Fitting a nanobody to a helical surface of ClpS

How does a protein cover a patch of greasy side chains when charged ones lie right beside it? That is the problem posed by this site on ClpS, the ATP-dependent Clp protease adapter from Mycoplana. Its helices and loops mix leucine, phenylalanine and proline with glutamate and arginine. Our binder is a nanobody of 119 residues.

The target sequence: MSNKDTAVSPKAAAKLQRPRLYKVILINDDYTPREFVILVLRAVFRMSEDAGYRVMMTAHKMGTCVVVVCARDIAETKATEAVDLAKEAGFPLLFTTEPEG

The starting nanobody: EVQLVESGGGLVQPGGSLRLSCAASGRTFGISLFGWFRQAPGQEREFVALINRDGDNADYSDSAKGRFTISRDNAKNTVYLQMNSLKPEDTGVYFCAAFSLGPRLLAYWGQGTQVTVSS

Predicted starting complex, target first:
Amino acid sequence: MSNKDTAVSPKAAAKLQRPRLYKVILINDDYTPREFVILVLRAVFRMSEDAGYRVMMTAHKMGTCVVVVCARDIAETKATEAVDLAKEAGFPLLFTTEPEG
Amino acid sequence: EVQLVESGGGLVQPGGSLRLSCAASGRTFGISLFGWFRQAPGQEREFVALINRDGDNADYSDSAKGRFTISRDNAKNTVYLQMNSLKPEDTGVYFCAAFSLGPRLLAYWGQGTQVTVSS
Repeated sequence: MSNKDTAVSPKAAAKLQRPRLYKVILINDDYTPREFVILVLRAVFRMSEDAGYRVMMTAHKMGTCVVVVCARDIAETKATEAVDLAKEAGFPLLFTTEPEG
Repeated sequence: EVQLVESGGGLVQPGGSLRLSCAASGRTFGISLFGWFRQAPGQEREFVALINRDGDNADYSDSAKGRFTISRDNAKNTVYLQMNSLKPEDTGVYFCAAFSLGPRLLAYWGQGTQVTVSS
């Protein structure tokens, strides 16, 4: 029955139930072609062309842009995919991951 | 599967011109970017030019700007690189590349065509 536990739930218990999320962050560079950045955002992160353009331009203006917030293993996998393709093409394009919060 | 076949390479004097062609065949439906890359002996492969599927946006390396033009012929499924004002530094193997949108991003590479700029 959920009498006292429902009435006075500890914040520690609620916090332990929430999974830690991770940001994937695009880092601006001066060498990777614009169309290639947009391609990676569309292919790996499933953005529309317009959304990819906006993320690319934000990173250009601000130095970085958050691409997505998701579970750690997904964030790390997608960042690695994006960086590996850029490496194959000879570009220094970089995506990093860090915890949200 | 996508196959890319380059042609048009050769020996040319400094200041000369060449036009490279890249014929794409197979399942080209998902290709969204085409490009040219080059590699000199003992050096890393470097970007030269990219063009989107529609042919209305192109990117060039600093060394290519103003001298090279990438273009597409959609009817022939062919990508071109017009190279003008060639310099000895442009010598290398030129690779055509295609990049797909799909469940996974894939890169396809041609076998390359040799360009030699020598006096």

Every structure and every outcome here is computed, and nothing has been measured at the bench. Numbering runs sequentially along each chain, without an antibody scheme, and mutations are always in the nanobody.

At the start, the nanobody's Leu33 in CDR1 and Phe99, Leu101 and Leu105 in CDR3 gather around the target's Leu39. CDR2 meets the target's Pro33 and Glu35, while framework residues reach its Glu88, Ala89 and Phe91. This design is our first running best.

We begin with Leu50Met, Asn57Tyr and Asp59Trp, and the variant ranks far worse. The original CDR2 residues cover the target's Pro33 and Glu35, with Asp59 hydrogen bonding to the Glu35 backbone. The larger replacements may crowd this region, but the variant has no reliable placement from which to read new contacts.

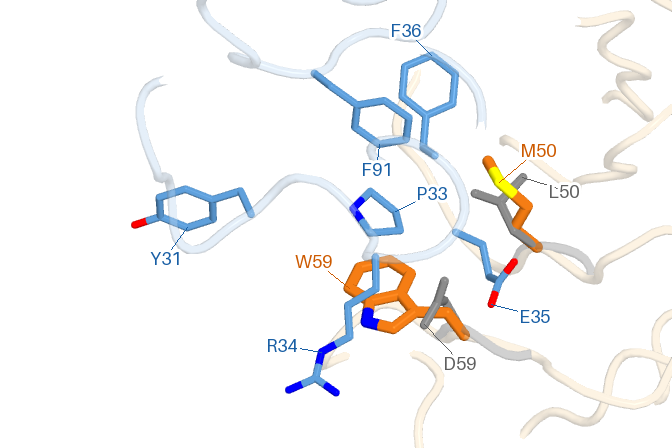
Asp59Trp and Leu50Met overlaid on the earlier pose near the target's Pro33, Arg34 and Glu35, with old side chains gray, new ones orange and target residues blue. Each close-up shows one of several predicted models, with close polar atoms joined by dashes; the description keeps to bonds found in a majority of the models.

Leu33Ile, Asn57Asp and Ser100Asp together score far below the running best. Leu33 originally rests against the target's Glu35, Phe36 and Leu39, Asn57 lies on Glu35, and Ser100 has no lasting contact. Now the pose is uncertain. Repulsion between Asp57 and the glutamate is one possible cause, and isoleucine's different branching is another.

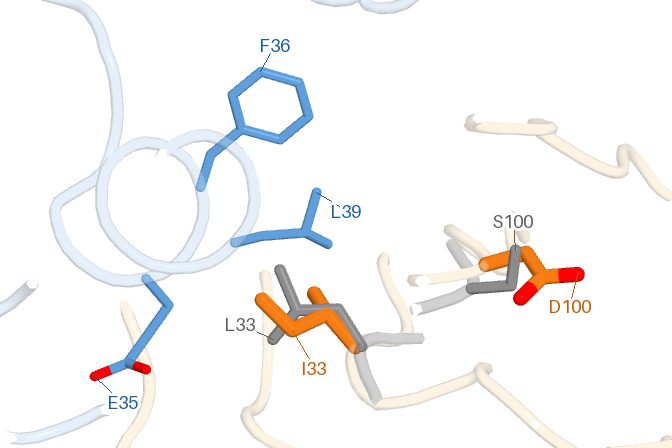
Leu33Ile and Ser100Asp with the target's Glu35, Phe36 and Leu39.

The calculation strongly disfavors Ser32Met with Asp59His and Leu105Gly, and finds no dependable pose. Ser32 only grazes the target, but glycine removes a side chain that covers the target's Leu39, Val40, Ala43 and Leu85, and histidine replaces a hydrogen-bonding aspartate. We cannot divide the blame.

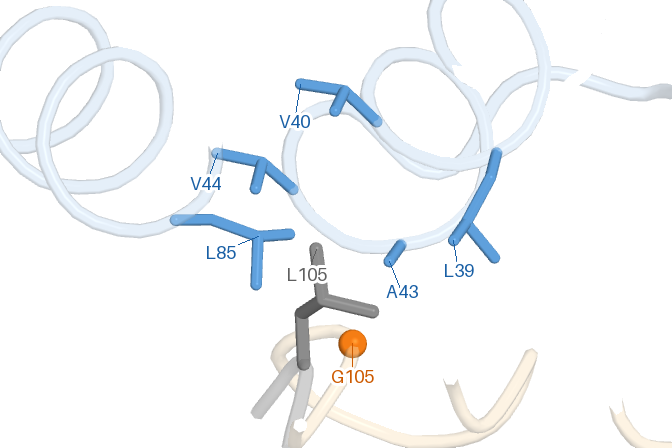
Leu105Gly with the target's Leu39, Val40, Ala43 and Leu85.

Leu33Phe, on its own, ranks far worse. Leucine's seat against the target's Glu35, Phe36 and Leu39 gives way to an unresolved pose. Both side chains are hydrophobic, so the likely issue is shape: a rigid ring may not fit where leucine does.

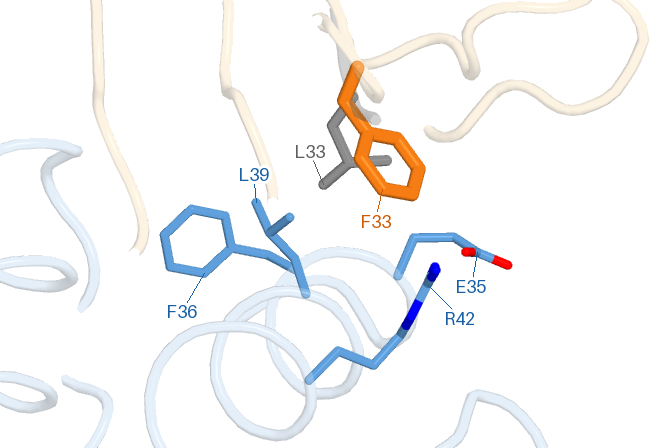
Leu33Phe beside the target's Glu35, Phe36, Leu39 and Arg42.

Asp59Trp alone also scores far below the running best, with no trustworthy pose. Aspartate sits against the target's Pro33 and can accept a hydrogen bond from the Glu35 backbone. Tryptophan is much larger and offers no such acceptor, which may explain the loss.

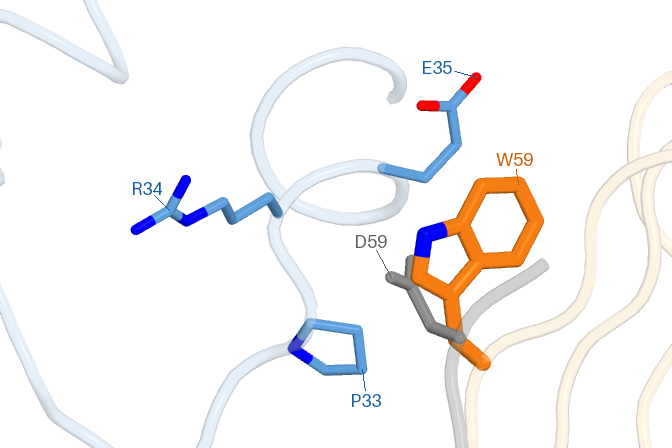
Asp59Trp beside the target's Pro33, Arg34 and Glu35.

Next come Leu33Tyr, Leu50Phe and Phe99Asp, which the calculation heavily disfavors. Rings replace two leucines, and a charge replaces the phenylalanine lying on the target's Phe36, Leu39 and Ala89. The variant cannot be placed with confidence, and either crowding or a buried carboxylate could be responsible.

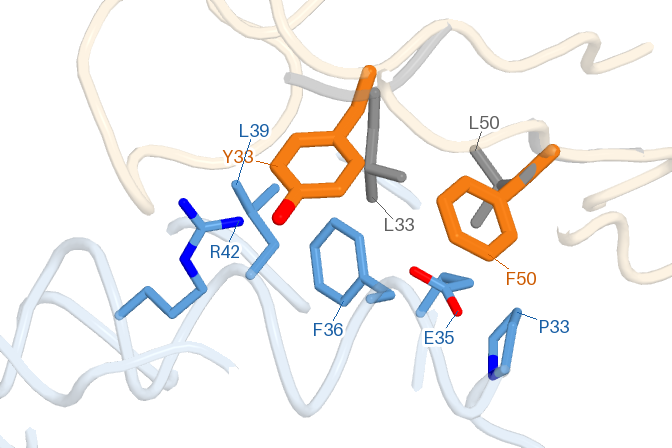
Leu33Tyr and Leu50Phe overlaid on the earlier pose near the target's Pro33, Glu35, Phe36 and Leu39.

With Leu50Asp, Asn52Met and Leu101Arg, the design ranks far worse and its position becomes uncertain. Asn52 only brushes the target's Glu35, whereas Leu50 covers its Pro33 and Leu101 its Leu39, Arg42 and Ala43. Charges plausibly suit neither leucine's spot, especially an arginine beside the target's own.

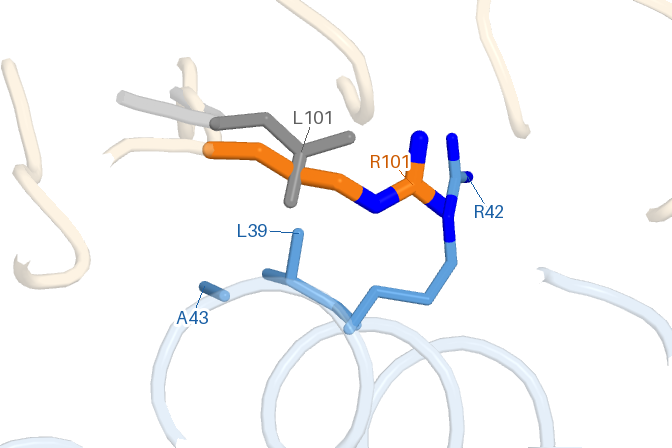
Leu101Arg overlaid on the earlier pose by the target's Leu39, Arg42 and Ala43.

Asp59Pro, Leu101Tyr and Leu105Gly score far below the running best. Proline removes the carboxylate facing the target's Glu35 backbone, while both CDR3 leucines on its Leu39 and Ala43 are replaced. No clear pose remains to tell us which matters most.

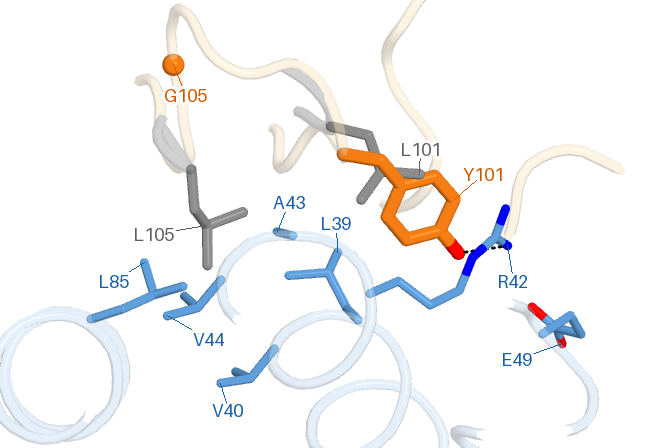
Leu101Tyr and Leu105Gly with the target's Leu39, Arg42, Ala43 and Leu85.

The combination of Asp59Asn, Ser100Glu and Leu101Phe is strongly disfavored. Asparagine keeps aspartate's size without its charge, glutamate adds charge where serine has no steady partner, and a ring replaces leucine by the target's Arg42. Without a settled pose, the cause stays open. The starting design remains the running best.

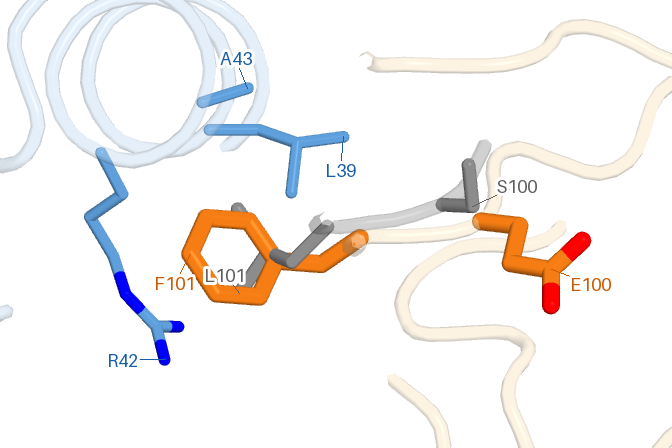
Leu101Phe and Ser100Glu with the target's Leu39, Arg42 and Ala43.

Now take Asn52Thr, Arg104Pro and Leu105Tyr. This variant ranks far better. Thr52 settles against the target's Glu35, which asparagine only skimmed. Arg104 had faint contact with the target's Glu81, and Leu105 had a whole hydrophobic patch, yet neither replacement touches the target consistently. Instead, the nanobody's Leu106 takes up the target's Leu85, and its Leu101 leaves the target's Leu39. This suggests a rearranged CDR3, perhaps helped by proline's restricted backbone, although no single mutation can claim the credit. All three are carried forward in the new running best.

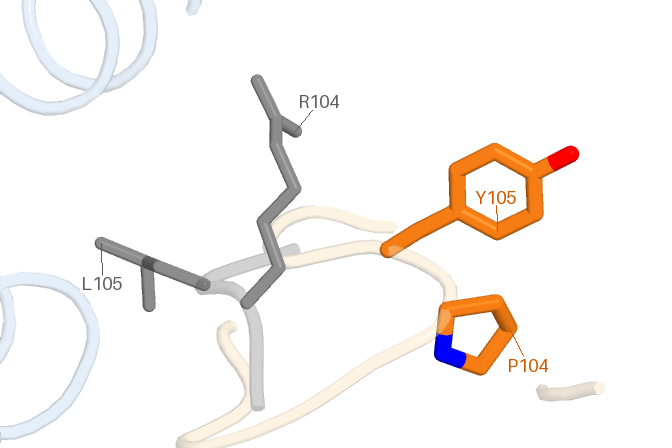
Leu105Tyr and Arg104Pro, with the old binder overlaid on the new pose and no target residue near enough to draw.

On this background, Asp59Arg scores far below the running best, leaving no credible pose. We might expect arginine to welcome the target's Glu35, but aspartate's hydrogen bond is to that residue's backbone. Like tryptophan, arginine is probably too large and a poor acceptor.

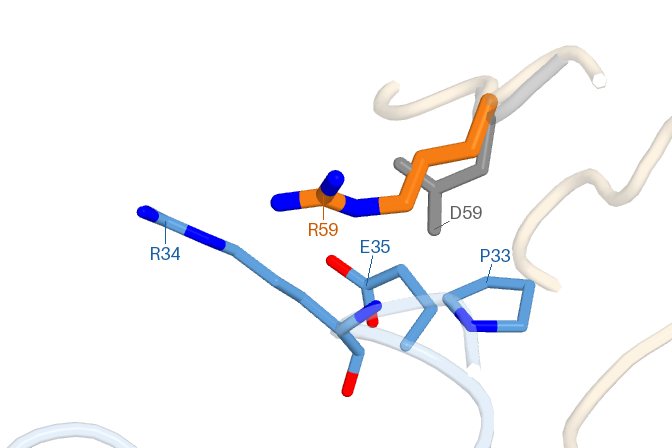
Asp59Arg overlaid on the earlier pose beside the target's Pro33, Arg34 and Glu35.

Leu50Tyr, Asp59Asn and Leu101Val rank far worse together. Two contacts with the target's Pro33 are altered, and the shorter valine may struggle to reach its Arg42 and Ala43. These remain guesses, since the placement is unreliable.

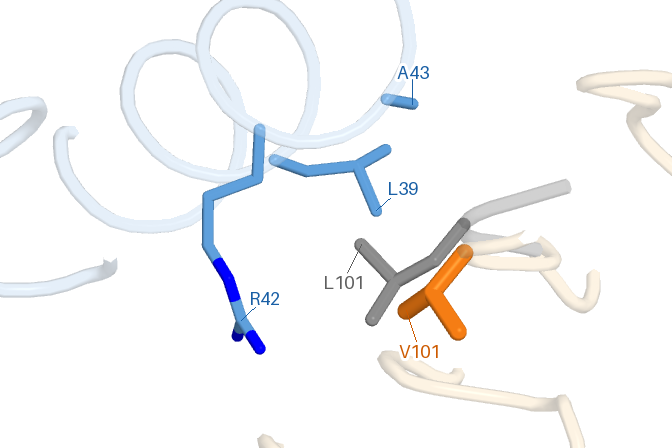
Leu101Val overlaid on the earlier pose near the target's Leu39, Arg42 and Ala43.

The single mutation Leu101Asn is strongly disfavored by the calculation. Leucine lies snugly on the target's Arg42 and Ala43, while asparagine only grazes these and the nearby Leu39 and Arg46. The two side chains are similar in size, so the position appears to need nonpolar surface. Remember that arginine has a hydrocarbon stem for leucine to lean on.

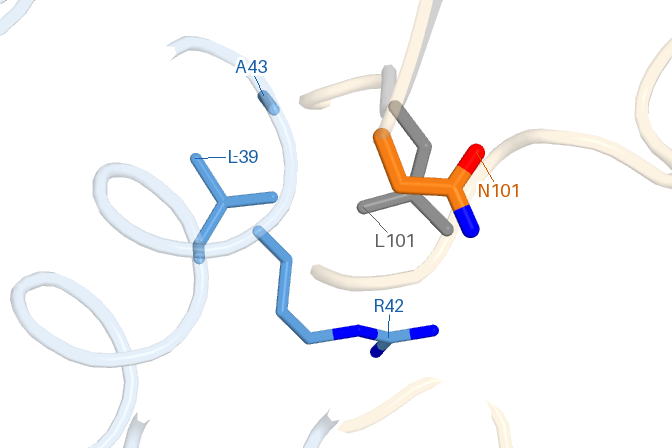
Leu101Asn with the target's Leu39, Arg42 and Ala43.

Leu33Phe, Leu50Phe and Leu106Val score far below the running best, and no firm pose emerges. The three leucines had contacts including the target's Phe36, Pro33 and Leu85, respectively. Leu33Phe was costly alone on the starting design, so this says little about the other two.

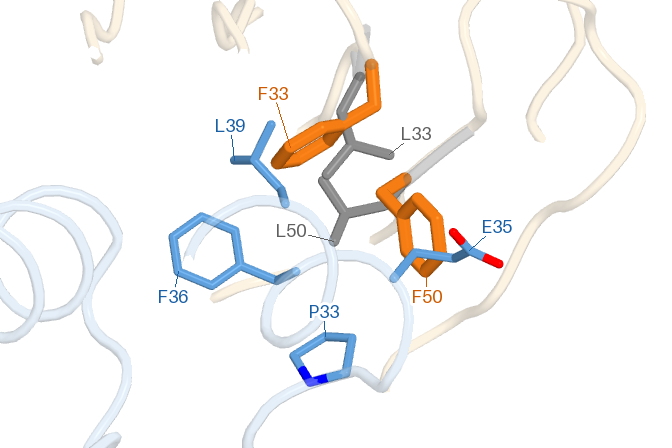
Leu33Phe and Leu50Phe overlaid on the earlier pose by the target's Pro33, Glu35, Phe36 and Leu39.

Ser32Ala, in CDR1, ranks better. Serine and alanine both make only glancing contact with the target's Leu39 and Arg42, so the contacts do not explain the gain. We keep the mutation, and this variant becomes the running best.

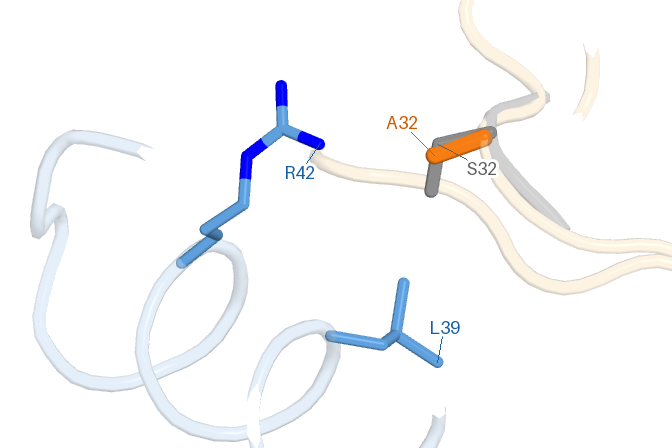
Ser32Ala near the target's Leu39 and Arg42.

Phe99Trp, Ser100Val and Leu106Thr score about level with the running best. Trp99 keeps the target's Phe36 and Leu39 but loses Ala89, and Val100, like serine, stays marginal. Thr106 trades packing on the target's Glu81 and Leu85 for a hydrogen bond to its Glu88. Elsewhere, the nanobody's Tyr105 reaches the target's Val44, and Asp59 gains a hydrogen bond to the target's Arg34 backbone while nearing the like charge of Glu35. The nanobody's Leu101 loses a backbone hydrogen bond to the target's Arg46, and its Trp109 stops packing on the target's Glu88 and Ala89. Gains and losses seem to cancel, and these mutations are not kept.

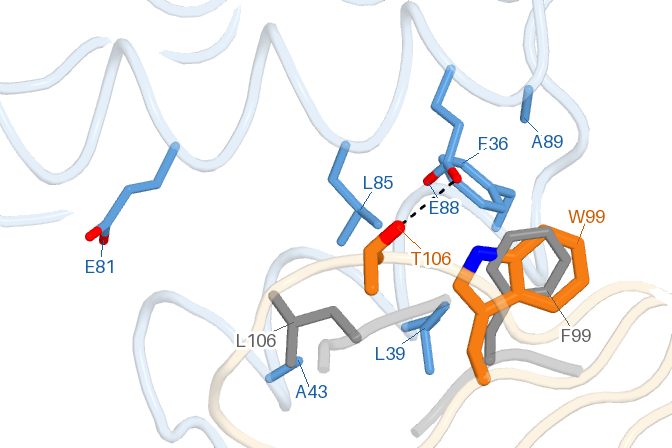
Phe99Trp and Leu106Thr with the target's Phe36, Leu39, Leu85, Glu88 and Ala89.

The overall best therefore carries Ser32Ala, Asn52Thr, Arg104Pro and Leu105Tyr. It ranks far better than the start, and its interface is predicted with confidence.

Its sequence: EVQLVESGGGLVQPGGSLRLSCAASGRTFGIALFGWFRQAPGQEREFVALITRDGDNADYSDSAKGRFTISRDNAKNTVYLQMNSLKPEDTGVYFCAAFSLGPPYLAYWGQGTQVTVSS

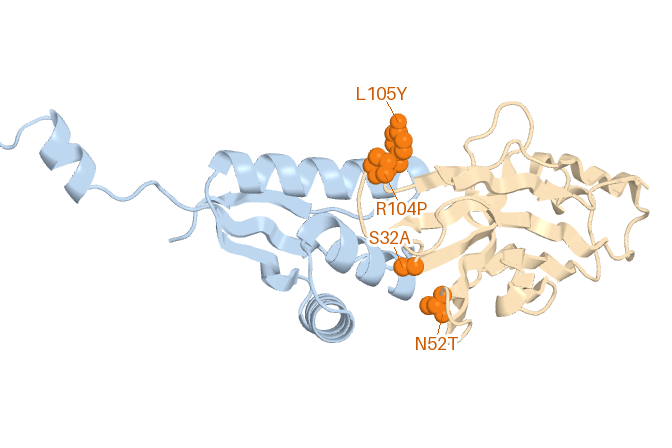
The final complex, with the target pale blue, the binder pale orange and side chains that differ from the start as orange spheres.

So what does this target want? The predictions favor nonpolar side chains of the right shape: nanobody Leu33 on the target's Glu35, Phe36 and Leu39, and nanobody Leu101 on its Arg42 and Ala43. At nanobody position 59 they favor a small acceptor, aspartate, facing the target's Glu35 backbone. Single mutations support all three choices.

The rest of the modelled interface is less directly tested. The nanobody's Phe37, Phe47, Leu50 and Phe99 lay hydrophobic surface over the target's Pro33, Phe36, Leu39, Ala89 and Phe91. Its Leu106 covers the target's Glu81 and Leu85, and its Trp109 hydrogen bonds to the target's Glu88. The predictions also favor alanine at nanobody position 32, and Thr52, Pro104 and Tyr105 as a set. They argue against an aromatic ring at 33, a large side chain at 59 and a polar one at 101.